User: How can a nanobody grip a site that mixes charged and polar side chains with greasy ones, spread over helix, strand and loop? The target is a resolvase/invertase-type recombinase catalytic domain-containing protein, or possibly one domain of it.

Target sequence: MAGVGTFEKCRKQIESGIKRRLKEGHNYIALDLPYFTKSEQSETDTYLKQLEERGFKVEISHMDSSKYGKVYW

Starting nanobody: QVQLQESGGGLVQAGGSLRLSCAASGSTDGIGSMGWYRQAPGKEREQVAGITSFGRTNYADSVKGRFTISRDNDTVYLQMNSLKPEDTAVYYCAATFQIGLPREDEYDYWGQGTQVTVSS

In silico complex, binder last:
Amino acid sequence: MAGVGTFEKCRKQIESGIKRRLKEGHNYIALDLPYFTKSEQSETDTYLKQLEERGFKVEISHMDSSKYGKVYW
Amino acid sequence: QVQLQESGGGLVQAGGSLRLSCAASGSTDGIGSMGWYRQAPGKEREQVAGITSFGRTNYADSVKGRFTISRDNDTVYLQMNSLKPEDTAVYYCAATFQIGLPREDEYDYWGQGTQVTVSS
């Protein structure tokens, strides 16, 4: 069951991607997040909100339980 | 920087198979998505397949059911079965630190390409 560990892996990859793309002069990162369990959807929403609180602009397109979009800085 | 190197191209008769490989080297930690593109003479480069670090894939309609993208860490593969002369092109590997499957202009790193020629 691809549950709790999937979100943690996803979060780490988003953080690493932001760091790398900022260092390389980009100002956004595309998100195309995998399907999550309902509890992981809550964790994902919380994380995206925390990104906004850190000063990132988060634009999300939604299709069912998946999230697509971009994070800008 | 990231360097991408394709291999596995060549000449094959229609109906045959080829397996392309693309290895990433350099500062590869955190590569998010990888993909294959192709460009035939006189045509625009087009997407063939893409794969995320989570294993989500997409394919061009023209190759669905015949081509399979797969990935092992920072190496991406393209298994090409039931090849047709229309598949003749230079095949390029691409990579991004983005999480999803982006449009072509959102891939940051590109290989030099490997020629695939399918004879009738």
């Amino acid at each position: 069951m691809a549950g709790v560990g999937t979100f943690e892996k996803c979060r780490k990859q988003i953080e690493s991607g932001i760091k790398r793309r900022l260092k390389e002069g980009h100002n956004y990162i595309a998100l195309d997040l995998p399907y999550f369990t309902k509890s992981e959807q809550s964790e994902t929403d919380t994380y995206l909100k925390q990104l906004e609180e850190r000063g990132f602009k988060v634009e999300i397109s939604h299709m069912d339980s998946s999230k697509y979009g971009k994070v800008y800085w | 920087q990231v360097q991408l190197q394709e291999s596995g191209g060549g000449l094959v008769q229609a109906g045959g198979s080829l397996r392309l490989s693309c290895a990433a080297s350099g500062s590869t930690d955190g590569i998010g998505s990888m993909g294959w593109y192709r460009q035939a003479p006189g045509k625009e480069r087009e997407q063939v397949a893409g794969i995320t670090s989570f294993g989500r894939t997409n394919y061009a309609d023209s190759v669905k059911g015949r081509f399979t993208i797969s990935r092992d860490n920072d190496t991406v593969y393209l298994q090409m079965n039931s090849l047709k002369p229309e598949d003749t092109a230079v095949y390029y590997c691409a990579a991004t630190f983005q999480i999803g499957l982006p449009r072509e202009d959102e891939y940051d790193y590109w290989g030099q390409g490997t020629q695939v020629t399918v004879s009738s």

Model: In general, a binder has to cover nonpolar surface while finding partners for the polar groups it takes away from water. This starting design has no reliably placed binding mode. Every structure and outcome here is computed, and none comes from a binding measurement. Residues are numbered sequentially along each chain, not by an antibody scheme.

User: What does leucine in place of the binder's Glu106, in CDR3, do?

Model: It is predicted to be neutral. The leucine finds no lasting contact with the target, and the starting design remains the baseline, the best design so far.

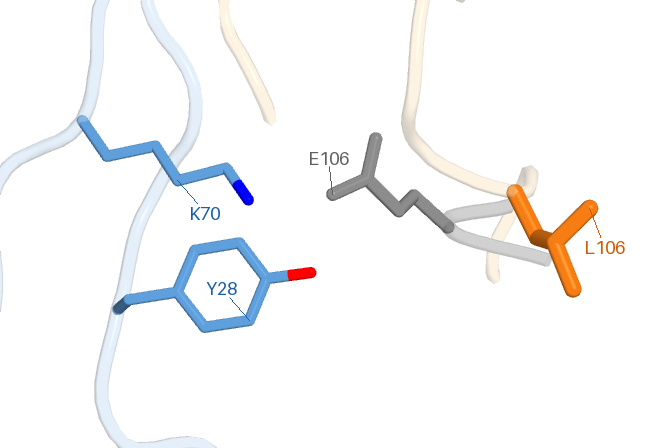
Leucine in place of Glu106, with the old side chain gray, the new one orange, and target Tyr28 and Lys70 blue. Only one of the repeated predictions is pictured each time, with dashes for its possible hydrogen bonds; a bond that most other predictions lack is treated as absent in the text.

User: What about asparagine in place of Ser53 in CDR2, with methionine in place of Leu101 in CDR3?

Model: This candidate ranks about level with the baseline. Asn53 rests against target Gln13 and hydrogen-bonds to it, while Met101 has no consistent partner. Neither edit is kept.

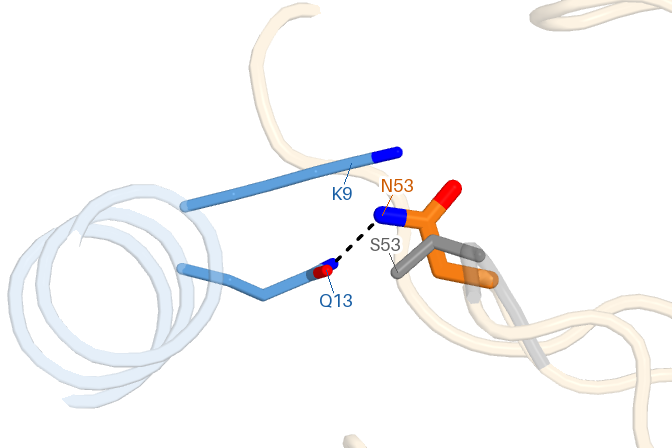
Asparagine in place of Ser53, with target Lys9 and Gln13.

User: And leucine in place of Phe54, in CDR2?

Model: The prediction is essentially unchanged. Leucine makes a nonpolar contact with target Pro34, but that brings no advantage, so phenylalanine stays.

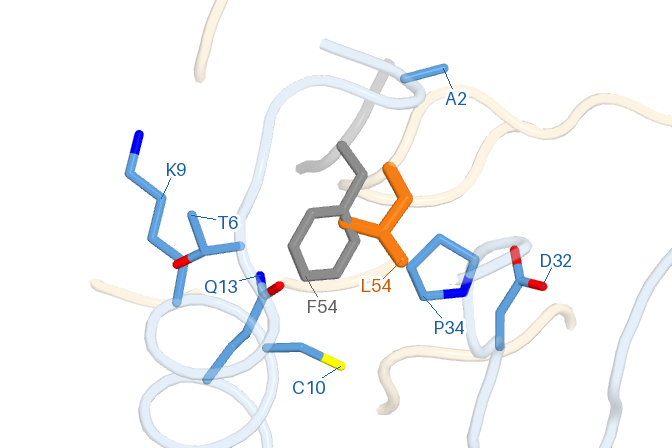
Leucine in place of Phe54, with target residues including Lys9, Cys10 and Pro34.

User: How does CDR3 take aspartate in place of Gln98 plus glycine in place of Pro102?

Model: The pair ranks worse and is dropped. Neither this candidate nor the baseline is docked with confidence, so contacts cannot explain the difference.

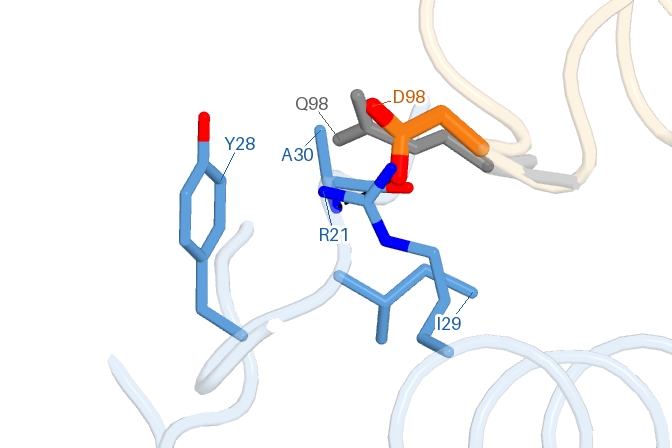
Aspartate in place of Gln98, with target Arg21, Tyr28, Ile29 and Ala30.

User: What happens with asparagine in place of Gln98?

Model: It comes out far ahead in the prediction and becomes the baseline. Where the placement was uncertain, Asn98 now lies against target Arg21 and Ala30, hydrogen-bonding to the arginine and to the alanine's backbone. Asparagine is one methylene shorter than glutamine, which plausibly lets its amide link the target's helix and strand.

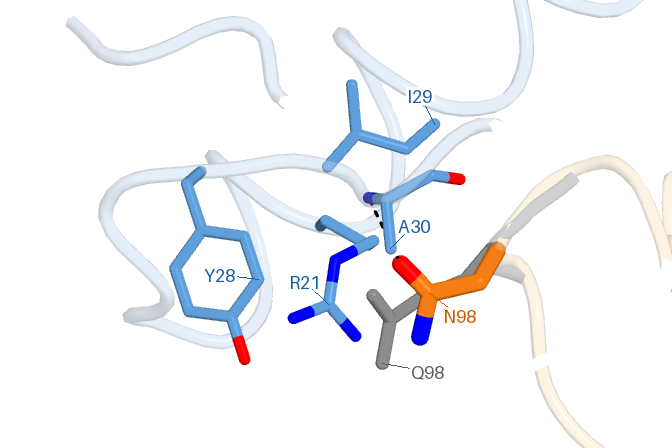
Asparagine in place of Gln98, with target Arg21, Tyr28, Ile29 and Ala30.

User: And histidine in place of Asp108, in CDR3?

Model: That is a predicted loss. Asp108 forms a salt bridge with target Arg21, whereas histidine leans on target His26 and hydrogen-bonds there. Binder Glu106 picks up a bridge to Arg21, but Asn98 loses its hydrogen bond to that arginine. Aspartate stays, and may help hold the arginine in position.

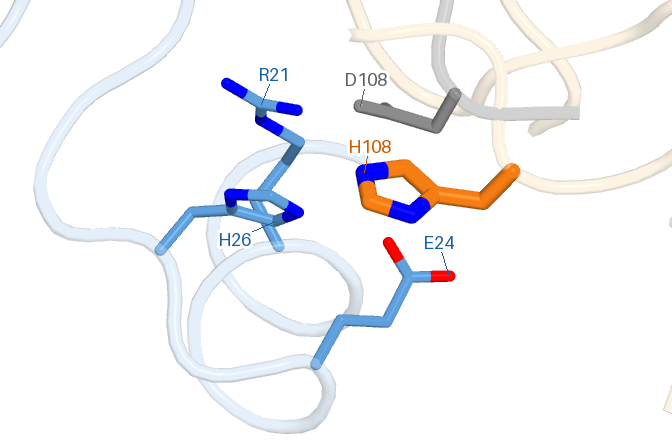
Histidine in place of Asp108, with target Arg21, Glu24 and His26.

User: What of glutamate in place of Ser27 in CDR1, together with aspartate in place of Phe54?

Model: Together they are predicted to be neutral, and the baseline holds. Glu27 retains the backbone hydrogen bond to target Arg20 and adds salt bridges to target Arg20 and Lys23. Asp54 gives up the phenyl ring's contact with target Lys9 and Cys10. A gain and a loss may cancel, or both may matter little.

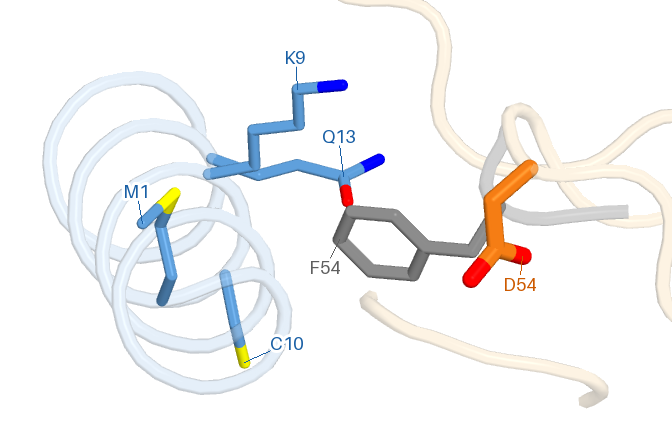
Aspartate in place of Phe54, with target Met1, Lys9, Cys10 and Gln13.

User: How does valine in place of Pro102 fare?

Model: It ranks better and is carried forward. Proline has no persistent target contact, and valine only grazes target Ala30, but binder Glu106 gains a salt bridge with target Lys70. The benefit may be indirect, with CDR3 settling differently once proline's ring no longer restricts its backbone.

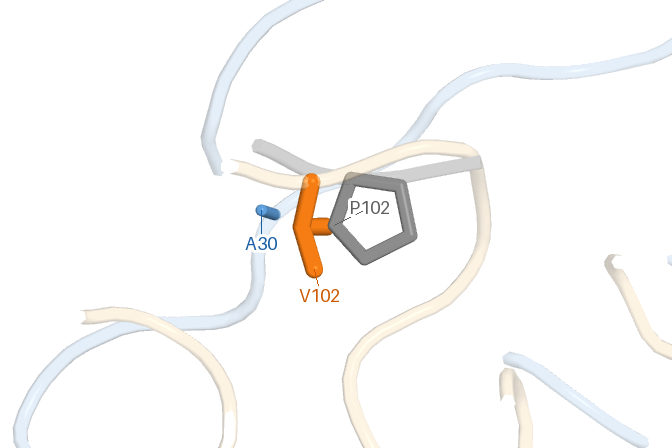
Valine in place of Pro102, with target Ala30.

User: And glutamine in place of Gly100, in the same loop?

Model: This candidate falls far behind in the prediction, so glycine stays. Glycine merely brushes target Asp32. Glutamine contacts target Ala30, Leu31, Asp32 and Tyr68, with hydrogen bonds to the backbones of the first two, while the bridge from binder Glu106 to target Lys70 disappears. The added contacts do not explain the loss; perhaps the loop needs glycine's small size or backbone freedom.

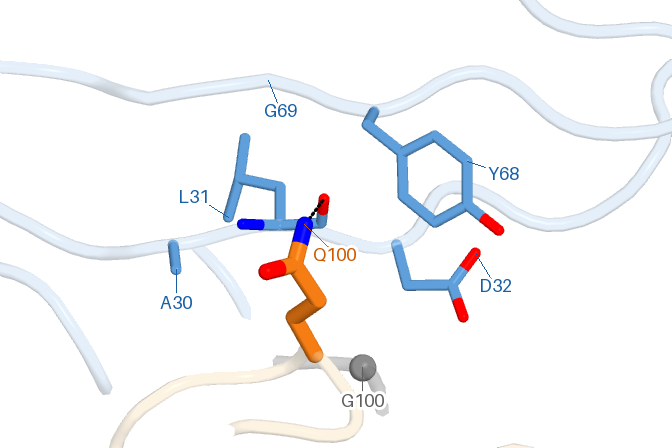
Glutamine in place of Gly100, with target Ala30, Leu31, Asp32 and Tyr68.

User: What does aspartate in place of Asn98 do?

Model: It is predicted to be strongly deleterious and is not kept. Aspartate retains the hydrogen bond to the backbone of target Ala30 and forms a salt bridge with target Arg21. However, binder Phe97 loses contact with that arginine, and binder Ile99 loses its backbone pairing with Ala30. Unlike an amide, a carboxylate cannot donate a hydrogen bond, which may make it a poor fit beside this strand.

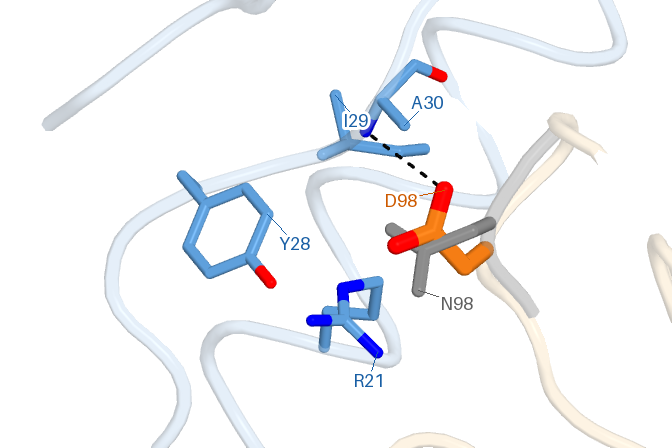
Aspartate in place of Asn98, with target Arg21, Tyr28, Ile29 and Ala30.

User: And aspartate in place of Ser53?

Model: The edit is predicted to be harmless, with no gain to carry forward. Either side chain hydrogen-bonds to target Gln13, as asparagine does in the earlier pair. Some contacts shift elsewhere, but this position seems to accept various small polar residues.

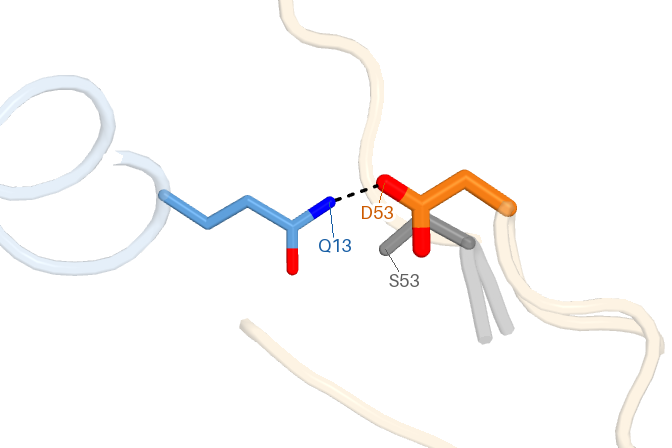
Aspartate in place of Ser53, with target Gln13.

User: What about threonine in place of Arg56, in CDR2?

Model: It ranks about the same, leaving the baseline as it is. Arginine forms a salt bridge with target Asp32, while the shorter threonine only skims target Pro34, and binder Phe54 loses its contact with that proline. The bridge appears dispensable, possibly because water competes well for both charges.

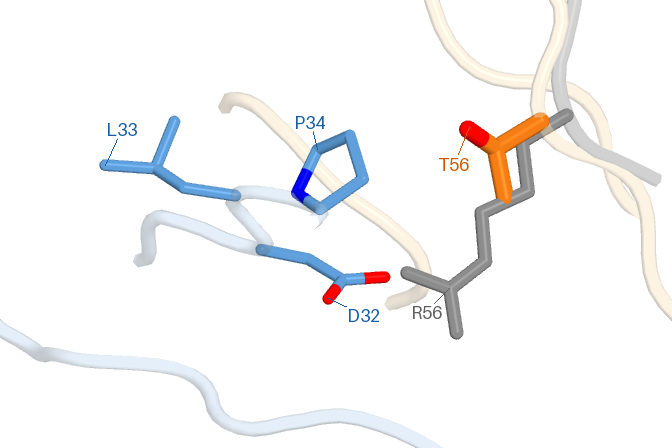
Threonine in place of Arg56, with target Asp32, Leu33 and Pro34.

User: How about isoleucine in place of Phe97 and tryptophan in place of Leu101, both in CDR3?

Model: The result is a large predicted loss, and both are dropped. Isoleucine touches target Arg20 and Arg21, as phenylalanine does, and also Gly17. Tryptophan trades leucine's faint contact with target Asp32 for packing and a hydrogen bond at target Tyr68. Binder Glu106 loses its bridge to target Lys70. This candidate cannot show how the blame divides.

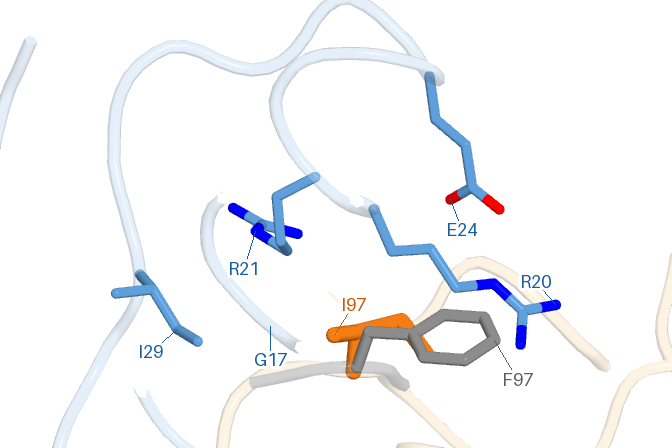
Isoleucine in place of Phe97, with target Gly17, Arg20, Arg21, Glu24 and Ile29.

User: And methionine in place of Phe97?

Model: It comes out behind in the prediction, so phenylalanine stays. Methionine still lies against target Arg20 and Arg21, but despite new contacts elsewhere, the binder loses Asn98's hydrogen bond to Arg21 and Glu106's bridge to target Lys70. A flat aromatic ring may support these arginines better than an aliphatic chain, which would also fit the isoleucine candidate.

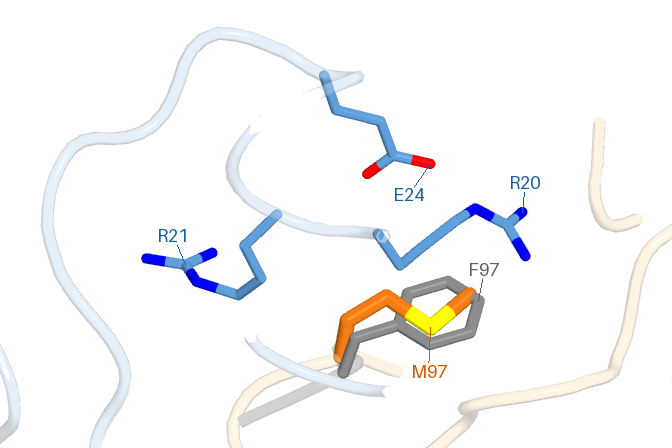
Methionine in place of Phe97, with target Arg20, Arg21 and Glu24.

User: What follows from proline in place of Ile99, in CDR3?

Model: The candidate ranks far worse and is discarded. Isoleucine nestles among target Gln13, Ile14, Ile29 and Leu31, and its backbone pairs with those of target Ala30 and Asp32. Of these, proline keeps only the Ile29 contact. It has no backbone NH and less reach, so it probably spoils both strand pairing and nonpolar burial.

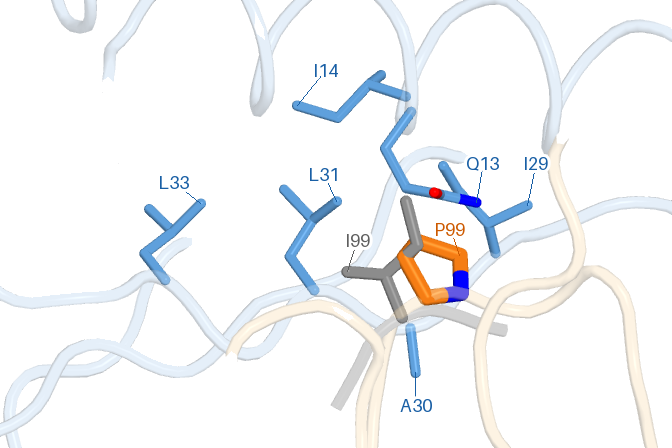
Proline in place of Ile99, with target residues including Gln13, Ile14, Ile29 and Leu31.

User: And glutamine in place of Asn98, restoring the starting residue?

Model: That is predicted to be harmful, and asparagine remains. Glutamine still bonds to the backbone of target Ala30 and also touches target Ile29, but it lacks the hydrogen bond to target Arg21, and binder Phe97 comes away from that arginine. Since both are amides, length appears to matter.

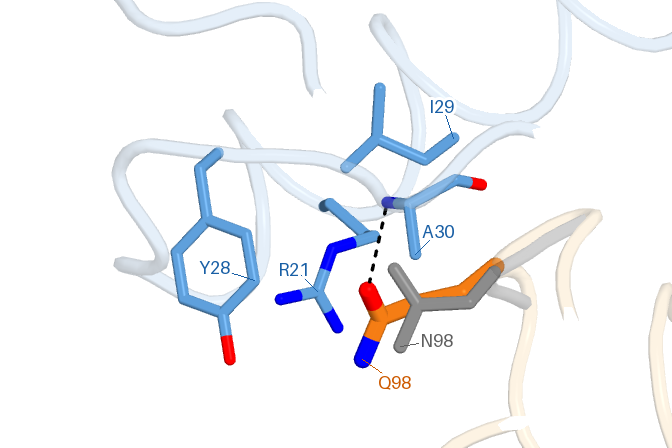
Glutamine in place of Asn98, with target Arg21, Tyr28, Ile29 and Ala30.

User: What about leucine in place of Ile31 in CDR1, along with leucine in place of Ile99?

Model: The pair is a predicted gain and becomes the baseline. Binder position 31 only grazes target Gln13 either way. Leu99 keeps isoleucine's packing partners and the backbone pairing with target Ala30, though not with Asp32. Binder Thr52 and Arg56 gain hydrogen bonds to target Asp32 and Ser66, respectively. Leucine's different branching may suit the nonpolar patch, but neither edit can be credited alone.

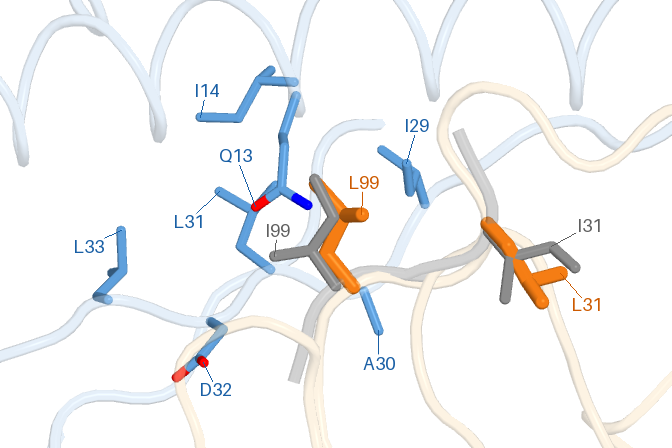
Leucine in place of Ile99 and of Ile31, with target residues including Gln13, Ile14, Ile29 and Leu31.

User: And asparagine in place of Asp29 in CDR1, with isoleucine in place of Tyr109 in CDR3?

Model: They come out far behind in the prediction and are not kept. Asp29's light touch on target Arg20 vanishes, as does Tyr109's hydrogen bond to target Glu24, which isoleucine's side chain cannot make. Target Arg21 also loses its hydrogen bond to binder Asn98 and its salt bridge to binder Asp108. That disrupted network is a likely cause, though either edit could be responsible.

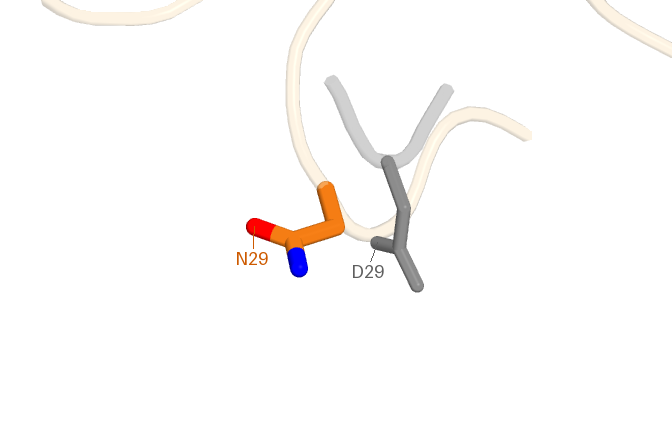
Asparagine in place of Asp29, with no target residue near enough to draw.

User: Which design is best overall?

Model: It is the one with leucine in place of Ile31, asparagine in place of Gln98, leucine in place of Ile99 and valine in place of Pro102. It ranks far better than the start, and its interface is predicted with confidence.

Final sequence: QVQLQESGGGLVQAGGSLRLSCAASGSTDGLGSMGWYRQAPGKEREQVAGITSFGRTNYADSVKGRFTISRDNDTVYLQMNSLKPEDTAVYYCAATFNLGLVREDEYDYWGQGTQVTVSS

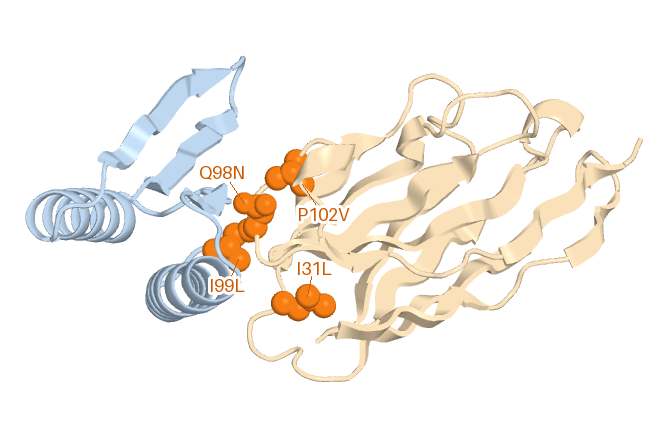
The whole final complex, with the target pale blue, the binder pale orange and side chains that differ from the start as orange spheres.

User: So what does this target want from a binder?

Model: The predictions favor a CDR3 that pairs with the target's strand at Ala30 while surrounding target Arg21. On the binder, that means an aromatic ring at 97, asparagine's short amide at 98, a branched nonpolar residue with a free backbone NH at 99, glycine at 100, and valine over proline at 102. Asp108 supplies a charge partner for Arg21, and Tyr109 bonds to target Glu24, although the tyrosine's importance is not isolated.

CDR2 adds contacts but appears more tolerant at 53, 54 and 56. The predictions disfavor an acid or a longer amide at 98, proline at 99, glutamine at 100, and edits that loosen the network around target Arg21. Extra contacts or salt bridges do not by themselves bring a predicted gain.